The target, a peptidoglycan hydrolase-like protein with a peptidoglycan-binding domain, from Actinomycetes: MIRQRLVQLAAAALLAGGLLAASPASPAMASTPTCDWVALYNNAWVPMYKAGNTVTCNMVQGTHSAAVQKLQYTMNYCYGENLALDSDFGPATKAALIRVQRIAGTPADGQYGPNTRRAMYWVDTNGYCVQVG

The starting binder, a 118-residue nanobody, numbered sequentially rather than by an antibody scheme: EVQLVESGGGLVQPGRSLTLSCAASGFTSSPDAMGWYRQAPGKQRELVAAIHDDVTNYADSVKGRFTISRDNAKNSIYLQMNSLRPEDTALYYCAAVPDVLRGGRYYWGQGTQVTVSS

Predicted starting complex, target first:
């Protein structure tokens, strides 16, 4: 059941000028945005996408941001990894994420997304490692 | 030594307003985030409002009535509390998080009592 959807929509809006030729696109959903910041979410600080004010975001190898540093810190603190807190989603960060995903019981593909956020433990306001959904 | 000093609590009638203040000192740099929590007798401490950078969070029970603001120059936050209700009665704590990326531990003030009663 996998459909790649690229721009399309509930409402048929005809666009003058800049009409893109392509295939029909997904109605309302673009790809999940890249996490670039952090938010307090259910009593723990987690990655978020600031412009959209959402924790529904992803990070992959090549991502550089404060959100990556939060992920690195969390994997060190709650999972005993030993990453540099350099905000750079490099090969070491990917390898650590794969290990963490296995422990957390989510597909271990080394890509952070909402399923990984829900499966991982995060540092809460009391310093405990908890799931936040 | 890190200190958070709350002020502005008191006894007020339902429907009235109150402003809480919290001054932070002793941090080597401004805390990344600050906020207000409250605890009523027999209840867990709960978030009221938090602010980091220009992002604010509010508990659902206070949205539209309470407003948090921050003065970075004074390392202070404020809580404007409007349309107060008896269920807002609690000990209100200021909290600060120096580094939201490399931690999450909160530093807490002593609390200031807010009592909403006829």
């Amino acid at each position: 059941m996998i459909r790649q959807r690229l721009v399309q929509l509930a409402a048929a809006a005809l666009l003058a000028g800049g009409l893109l030729a392509a295939s029909p696109a997904s109605p309302a959903m673009a790809s999940t945005p890249t996490c670039d910041w952090v938010a307090l979410y259910n009593n723990a600080w987690v990655p978020m996408y600031k412009a959209g004010n959402t924790v529904t975001c992803n990070m992959v190898q090549g991502t550089h941001s404060a959100a990556v540093q939060k992920l690195q810190y969390t994997m060190n603190y709650c999972y005993g990894e030993n990453l540099a807190l350099d905000s750079d989603f490099g090969p070491a960060t990917k390898a650590a994420l794969i290990r963490v995903q296995r422990i957390a019981g989510t597909p271990a593909d080394g890509q952070y997304g909402p399923n990984t956020r829900r499966a991982m433990y995060w540092v809460d306001t009391n310093g405990y490692c908890v799931q936040v959904g | 030594e890190v200190q958070l000093v709350e002020s502005g609590g008191g006894l007020v009638q339902p429907g009235r307003s109150l402003t809480l203040s919290c001054a932070a000192s002793g941090f080597t740099s401004s805390p990344d985030a600050m906020g207000w929590y409250r605890q009523a007798p027999g209840k867990q401490r709960e978030l009221v409002a938090a602010i980091h950078d220009d992002v604010t969070n509010y508990a659902d029970s206070v949205k539209g009535r309470f407003t948090i603001s921050r003065d970075n120059a004074k390392n202070s936050i404020y809580l404007q509390m409007n349309s107060l209700r008896p269920e807002d009665t609690a000990l209100y704590y200021c909290a600060a998080v120096p580094d939201v990326l490399r931690g999450g531990r909160y530093y807490w003030g002593q609390g200031t009592q807010v009592t909403v009663s006829s």

The site combined target strands (W37, V38, L40, W45), helices (K50, A66, Q69, K70, Y73) and loops (N43, L85, T125, N126). The binder's CDR2 formed salt bridges with target K50, while CDR3 reached across strands, helix and loops. Each mutant was built on and compared with the template, the best design so far. All structures and outcomes were computed predictions, not laboratory measurements.

R105T/Y106F, in CDR3, was a probable improvement. Binder R105 had lacked a steady partner, whereas threonine rested against target T125 and N126. Binder F106 kept the tyrosine's contact with target T125, added a backbone hydrogen bond to it and reached target W45. Binder Y37 and G104 also gained hydrogen bonds to target N43 and W45, respectively. This mutant could not apportion the credit, and both edits entered the template.

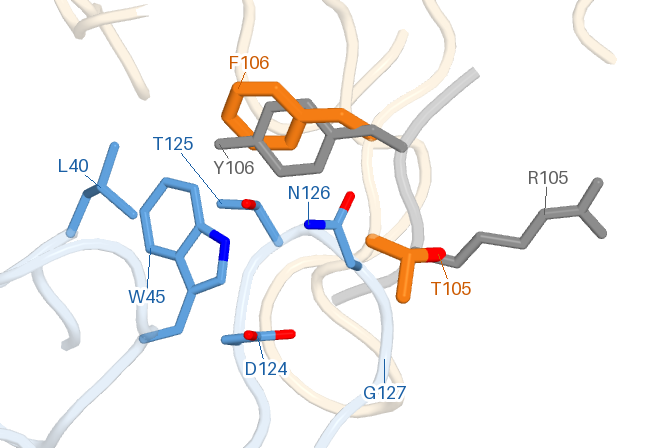
R105T/Y106F near target L40, W45, T125 and N126, with old side chains gray, new ones orange and target residues blue. In every panel, a dashed line is a polar contact in that particular model; the description keeps to bonds found in a majority of the models.

Following D54M/G103D, the target was expected to be bound far more weakly. In CDR2, methionine gave up the salt bridge to target K50 and found no replacement. In CDR3, aspartate only grazed target Y73, where the glycine backbone had bonded to target K70, and binder R102 lost its hydrogen bonds. Either edit could have been responsible.

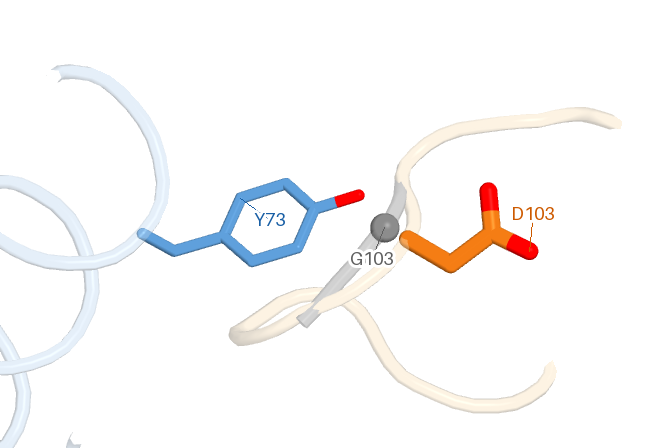
G103D beside target Y73.

Between the template and the R102G mutant, the better predicted binder was the template. The arginine had lain against target Y73 and L85, hydrogen bonding to target Q69 and the L85 backbone. Glycine offered only a backbone bond to target K70, apparently a poor exchange for a long side chain with a polar tip.

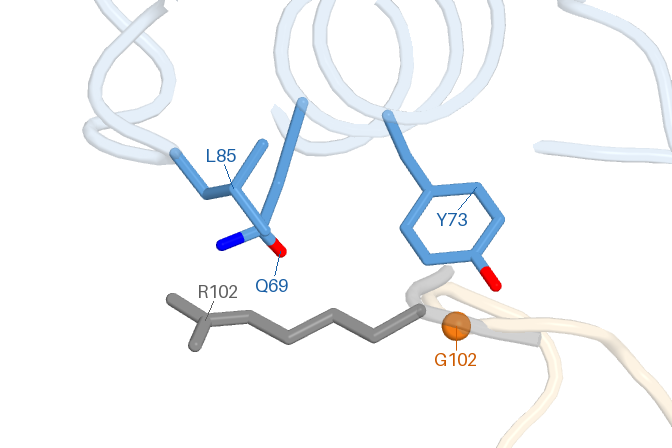
R102G with target Q69, Y73 and L85.

Modeling suggested that L101Y cost the binder much of its affinity. Tyrosine met the same target residues as leucine, V38, A66 and Q69, but binder R102 lost its hydrogen bonds to target Q69 and L85, as did binder Y37 to target N43. The larger ring probably fitted only by shifting the binder.

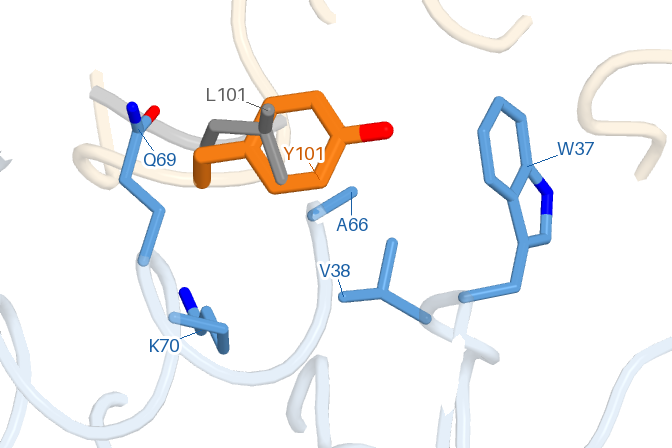
L101Y among target V38, A66 and Q69, with the old binder laid onto the new pose.

V100Q was a probable impairment, and a large one. Valine had nestled against target V38 and W45, its backbone bonded to target K70. The mutant could not be placed reliably, so its contacts were unknown, but a polar amide plausibly suited this hydrophobic patch poorly.

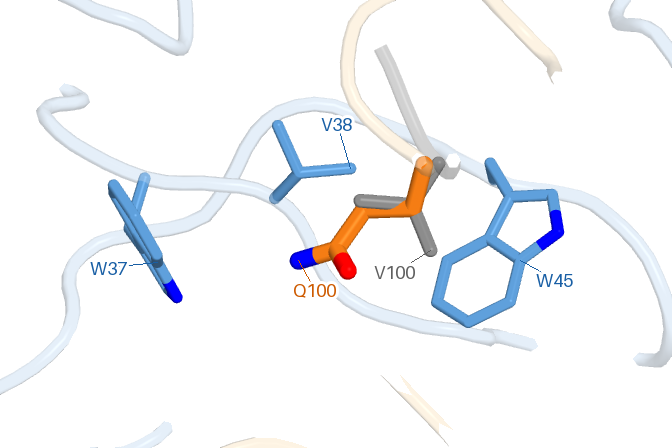
V100Q with target W37, V38 and W45.

After V97T, the target was predicted to be bound better. Threonine, similar in shape to valine but polar, loosened this CDR3 position's contact with target W45, while binder F106 gained contact with target L40. A subtle settling of the loop was possible, though the contacts gave no clear explanation. T97 joined the template.

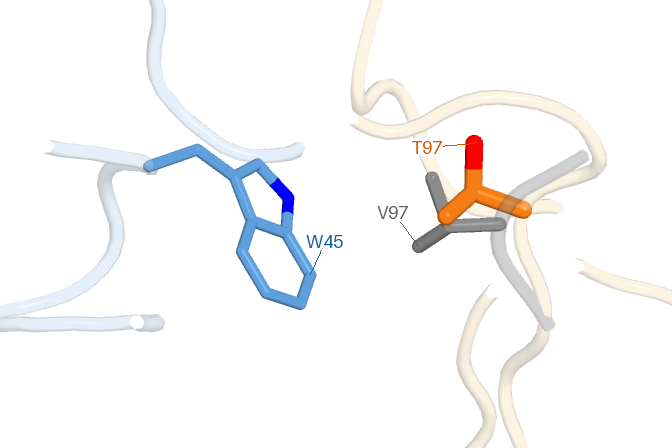
V97T beside target W45.

Of the template and the H52A/T97D mutant, the template was expected to bind better. Histidine in CDR2 had covered target W37, V38 and W45, while alanine reached only the last. Binder D97 gained a hydrogen bond to target W45, but binder G104 lost its own. Reduced packing or a charge beside the tryptophan might have been to blame.

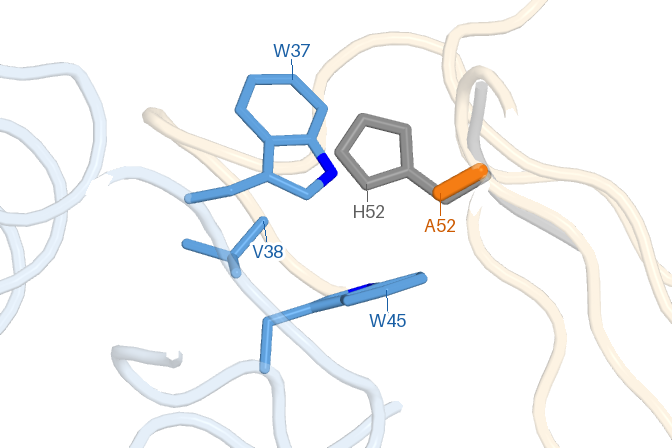
H52A with target W37, V38 and W45.

Upon G103D/F106M, modeled affinity fell sharply. Position 103 traded its backbone bond to target K70 for contact with target Y73, and binder R102 again lost its bonds to target Q69 and L85. Methionine held target T125 but not L40 or W45. Both mutants containing G103D had fared very badly, casting suspicion on it without isolating it.

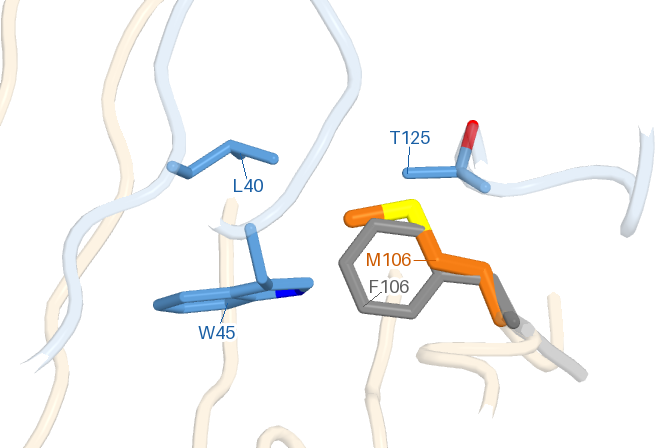
F106M with target L40, W45 and T125.

F106Y, restoring the starting residue, was a probable impairment. Tyrosine kept the contacts with target T125 but lost target L40 and W45, and binder G104 lost its backbone bond. Since only a hydroxyl had been added, this spot seemed to prefer a nonpolar ring, which suggested that Y106F had contributed to the first gain.

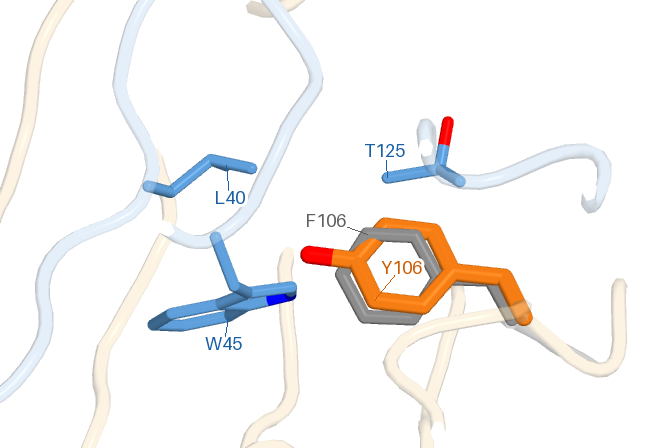
F106Y with target L40, W45 and T125.

Following G104L, weaker binding was predicted. The glycine backbone had bonded to target W45, whereas leucine lay against target Y73 and Y77 and made a backbone bond to target G127. Binder G103 lost its bond to target K70. The new contacts apparently did not repay the rearrangement of the loop.

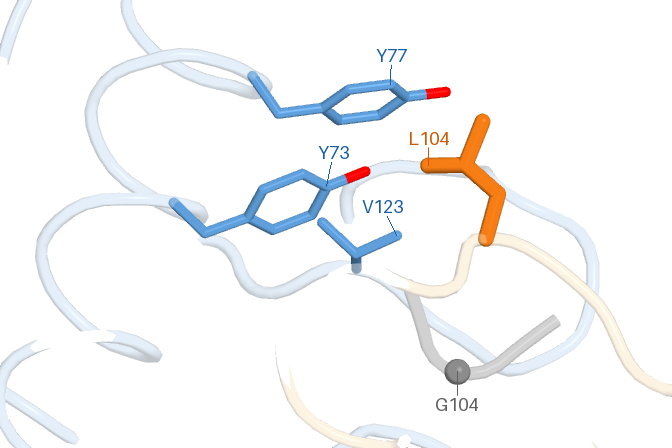
G104L near target Y73, Y77 and V123, with the old binder laid onto the new pose.

Set against G104E, the template was by far the better predicted binder. Glutamate also forfeited the bond to target W45, yet merely brushed target Y73, and binder F106 left target L40. The loop seemed disturbed again, now with a charge to accommodate and little packing in return.

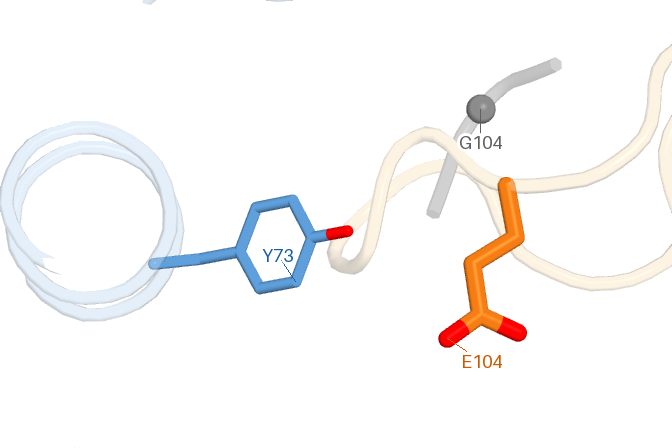
G104E near target Y73, with the old binder laid onto the new pose.

Modeling indicated a loss of affinity upon F106Q. Glutamine preserved the packing and backbone bond at target T125 but lost target L40 and W45, presumably because a flexible polar chain could not replace a flat hydrophobic face.

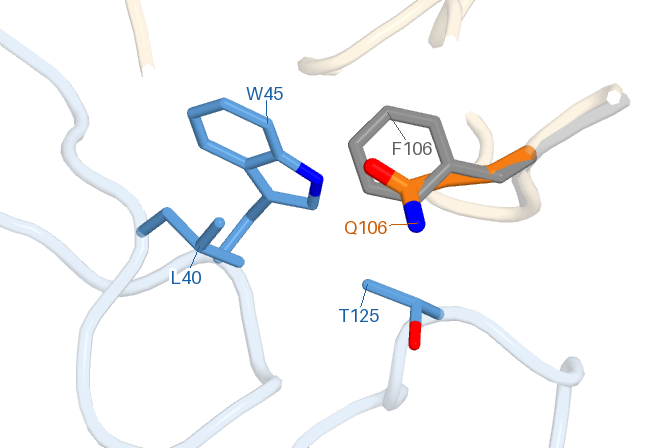
F106Q with target L40, W45 and T125.

L101Y/G103P was predicted to be a severe impairment. Tyrosine added target K70 to leucine's contacts, and proline exchanged glycine's backbone bond to that lysine for packing against target W45 and V123. Binder R102 lost its bond to target Q69 and its hold on target L85. L101Y alone had been very damaging, so the proline's share remained unclear.

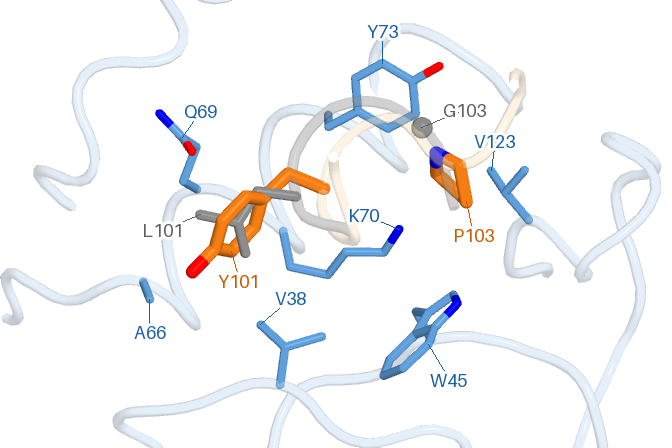
L101Y/G103P among target V38, W45, A66, Q69, K70 and V123.

With G104P, the target was expected to be bound less well. Proline touched target V123, but the backbone bonds from binder 104 to target W45 and from binder G103 to target K70 disappeared. Leucine, glutamate and proline had all broken these bonds, suggesting that the loop needed glycine's small size or backbone freedom.

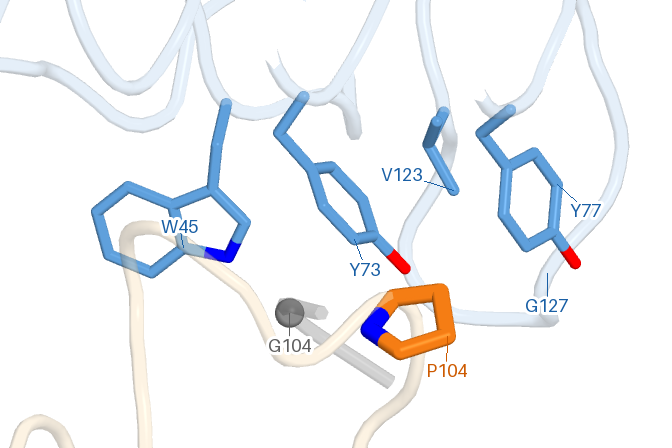
G104P with target W45, Y73 and V123.

Of the template and the V100I mutant, the better predicted binder was the mutant. Isoleucine kept valine's contacts with target V38, W45 and K70 and also reached target W37. Unlike glutamine, it stayed branched and hydrophobic, and its extra carbon probably filled spare room. I100 was carried forward.

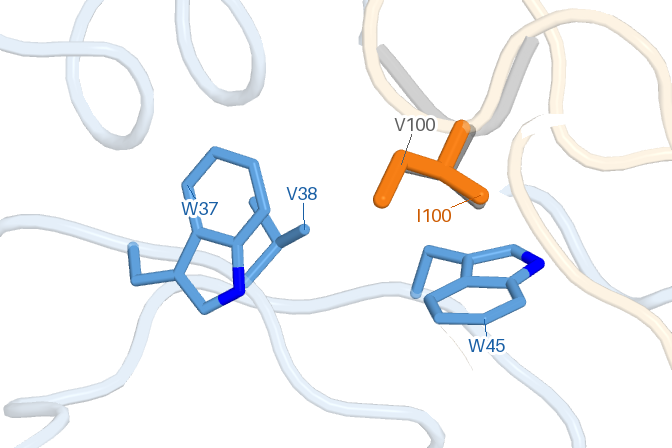
V100I with target W37, V38 and W45.

Modeling suggested that the binder roughly retained its affinity upon T105Q. Glutamine touched target N126, as threonine had, and extended to target G127 without evident benefit. The template kept T105.

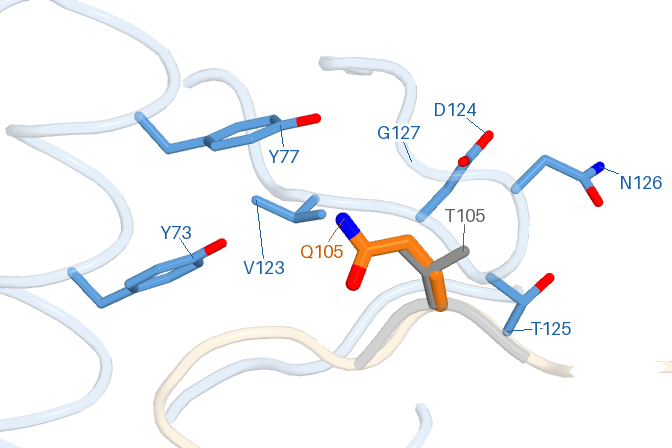
T105Q near target T125, N126 and G127.

F106T was a probable impairment. Threonine held target T125 but, like methionine, tyrosine and glutamine, lost target L40 and W45, likely being too short to reach them. Binder Y37 and G104 lost their hydrogen bonds, and binder I100 slipped off target W37.

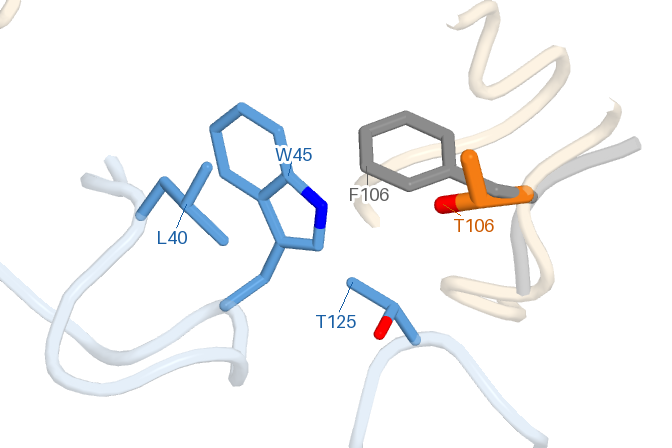
F106T with target L40, W45 and T125.

The best design overall was V97T/V100I/R105T/Y106F, with a confidently modeled interface and far better predicted binding than the start: EVQLVESGGGLVQPGRSLTLSCAASGFTSSPDAMGWYRQAPGKQRELVAAIHDDVTNYADSVKGRFTISRDNAKNSIYLQMNSLRPEDTALYYCAATPDILRGGTFYWGQGTQVTVSS

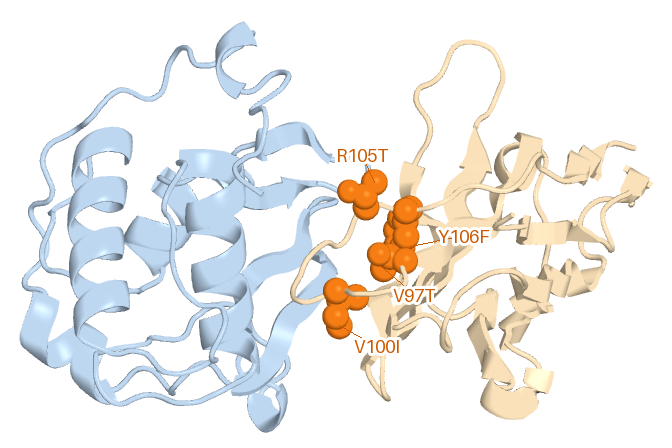
The final complex, with the target pale blue, the binder pale orange and side chains that differ from the start as orange spheres.

The predictions favored a CDR3 that covered the target's hydrophobic strands with closely fitting nonpolar side chains: isoleucine at 100 against target W37, V38 and W45, and phenylalanine at 106 against target L40 and W45. Toward the helix they favored leucine at 101 and arginine at 102, followed by glycines at 103 and 104 for backbone hydrogen bonds, although 103 was never edited alone. Threonine was preferred to valine at 97, and threonine or glutamine served at 105. In CDR2, the best design retained H52 against the target's tryptophans and D53 and D54 against target K50, though none was tested singly. The changes to avoid were a polar side chain at 100 or 106, loss of the ring at 106, a bulky ring at 101, removal of the arginine at 102, and replacement of either glycine, even where that added contacts.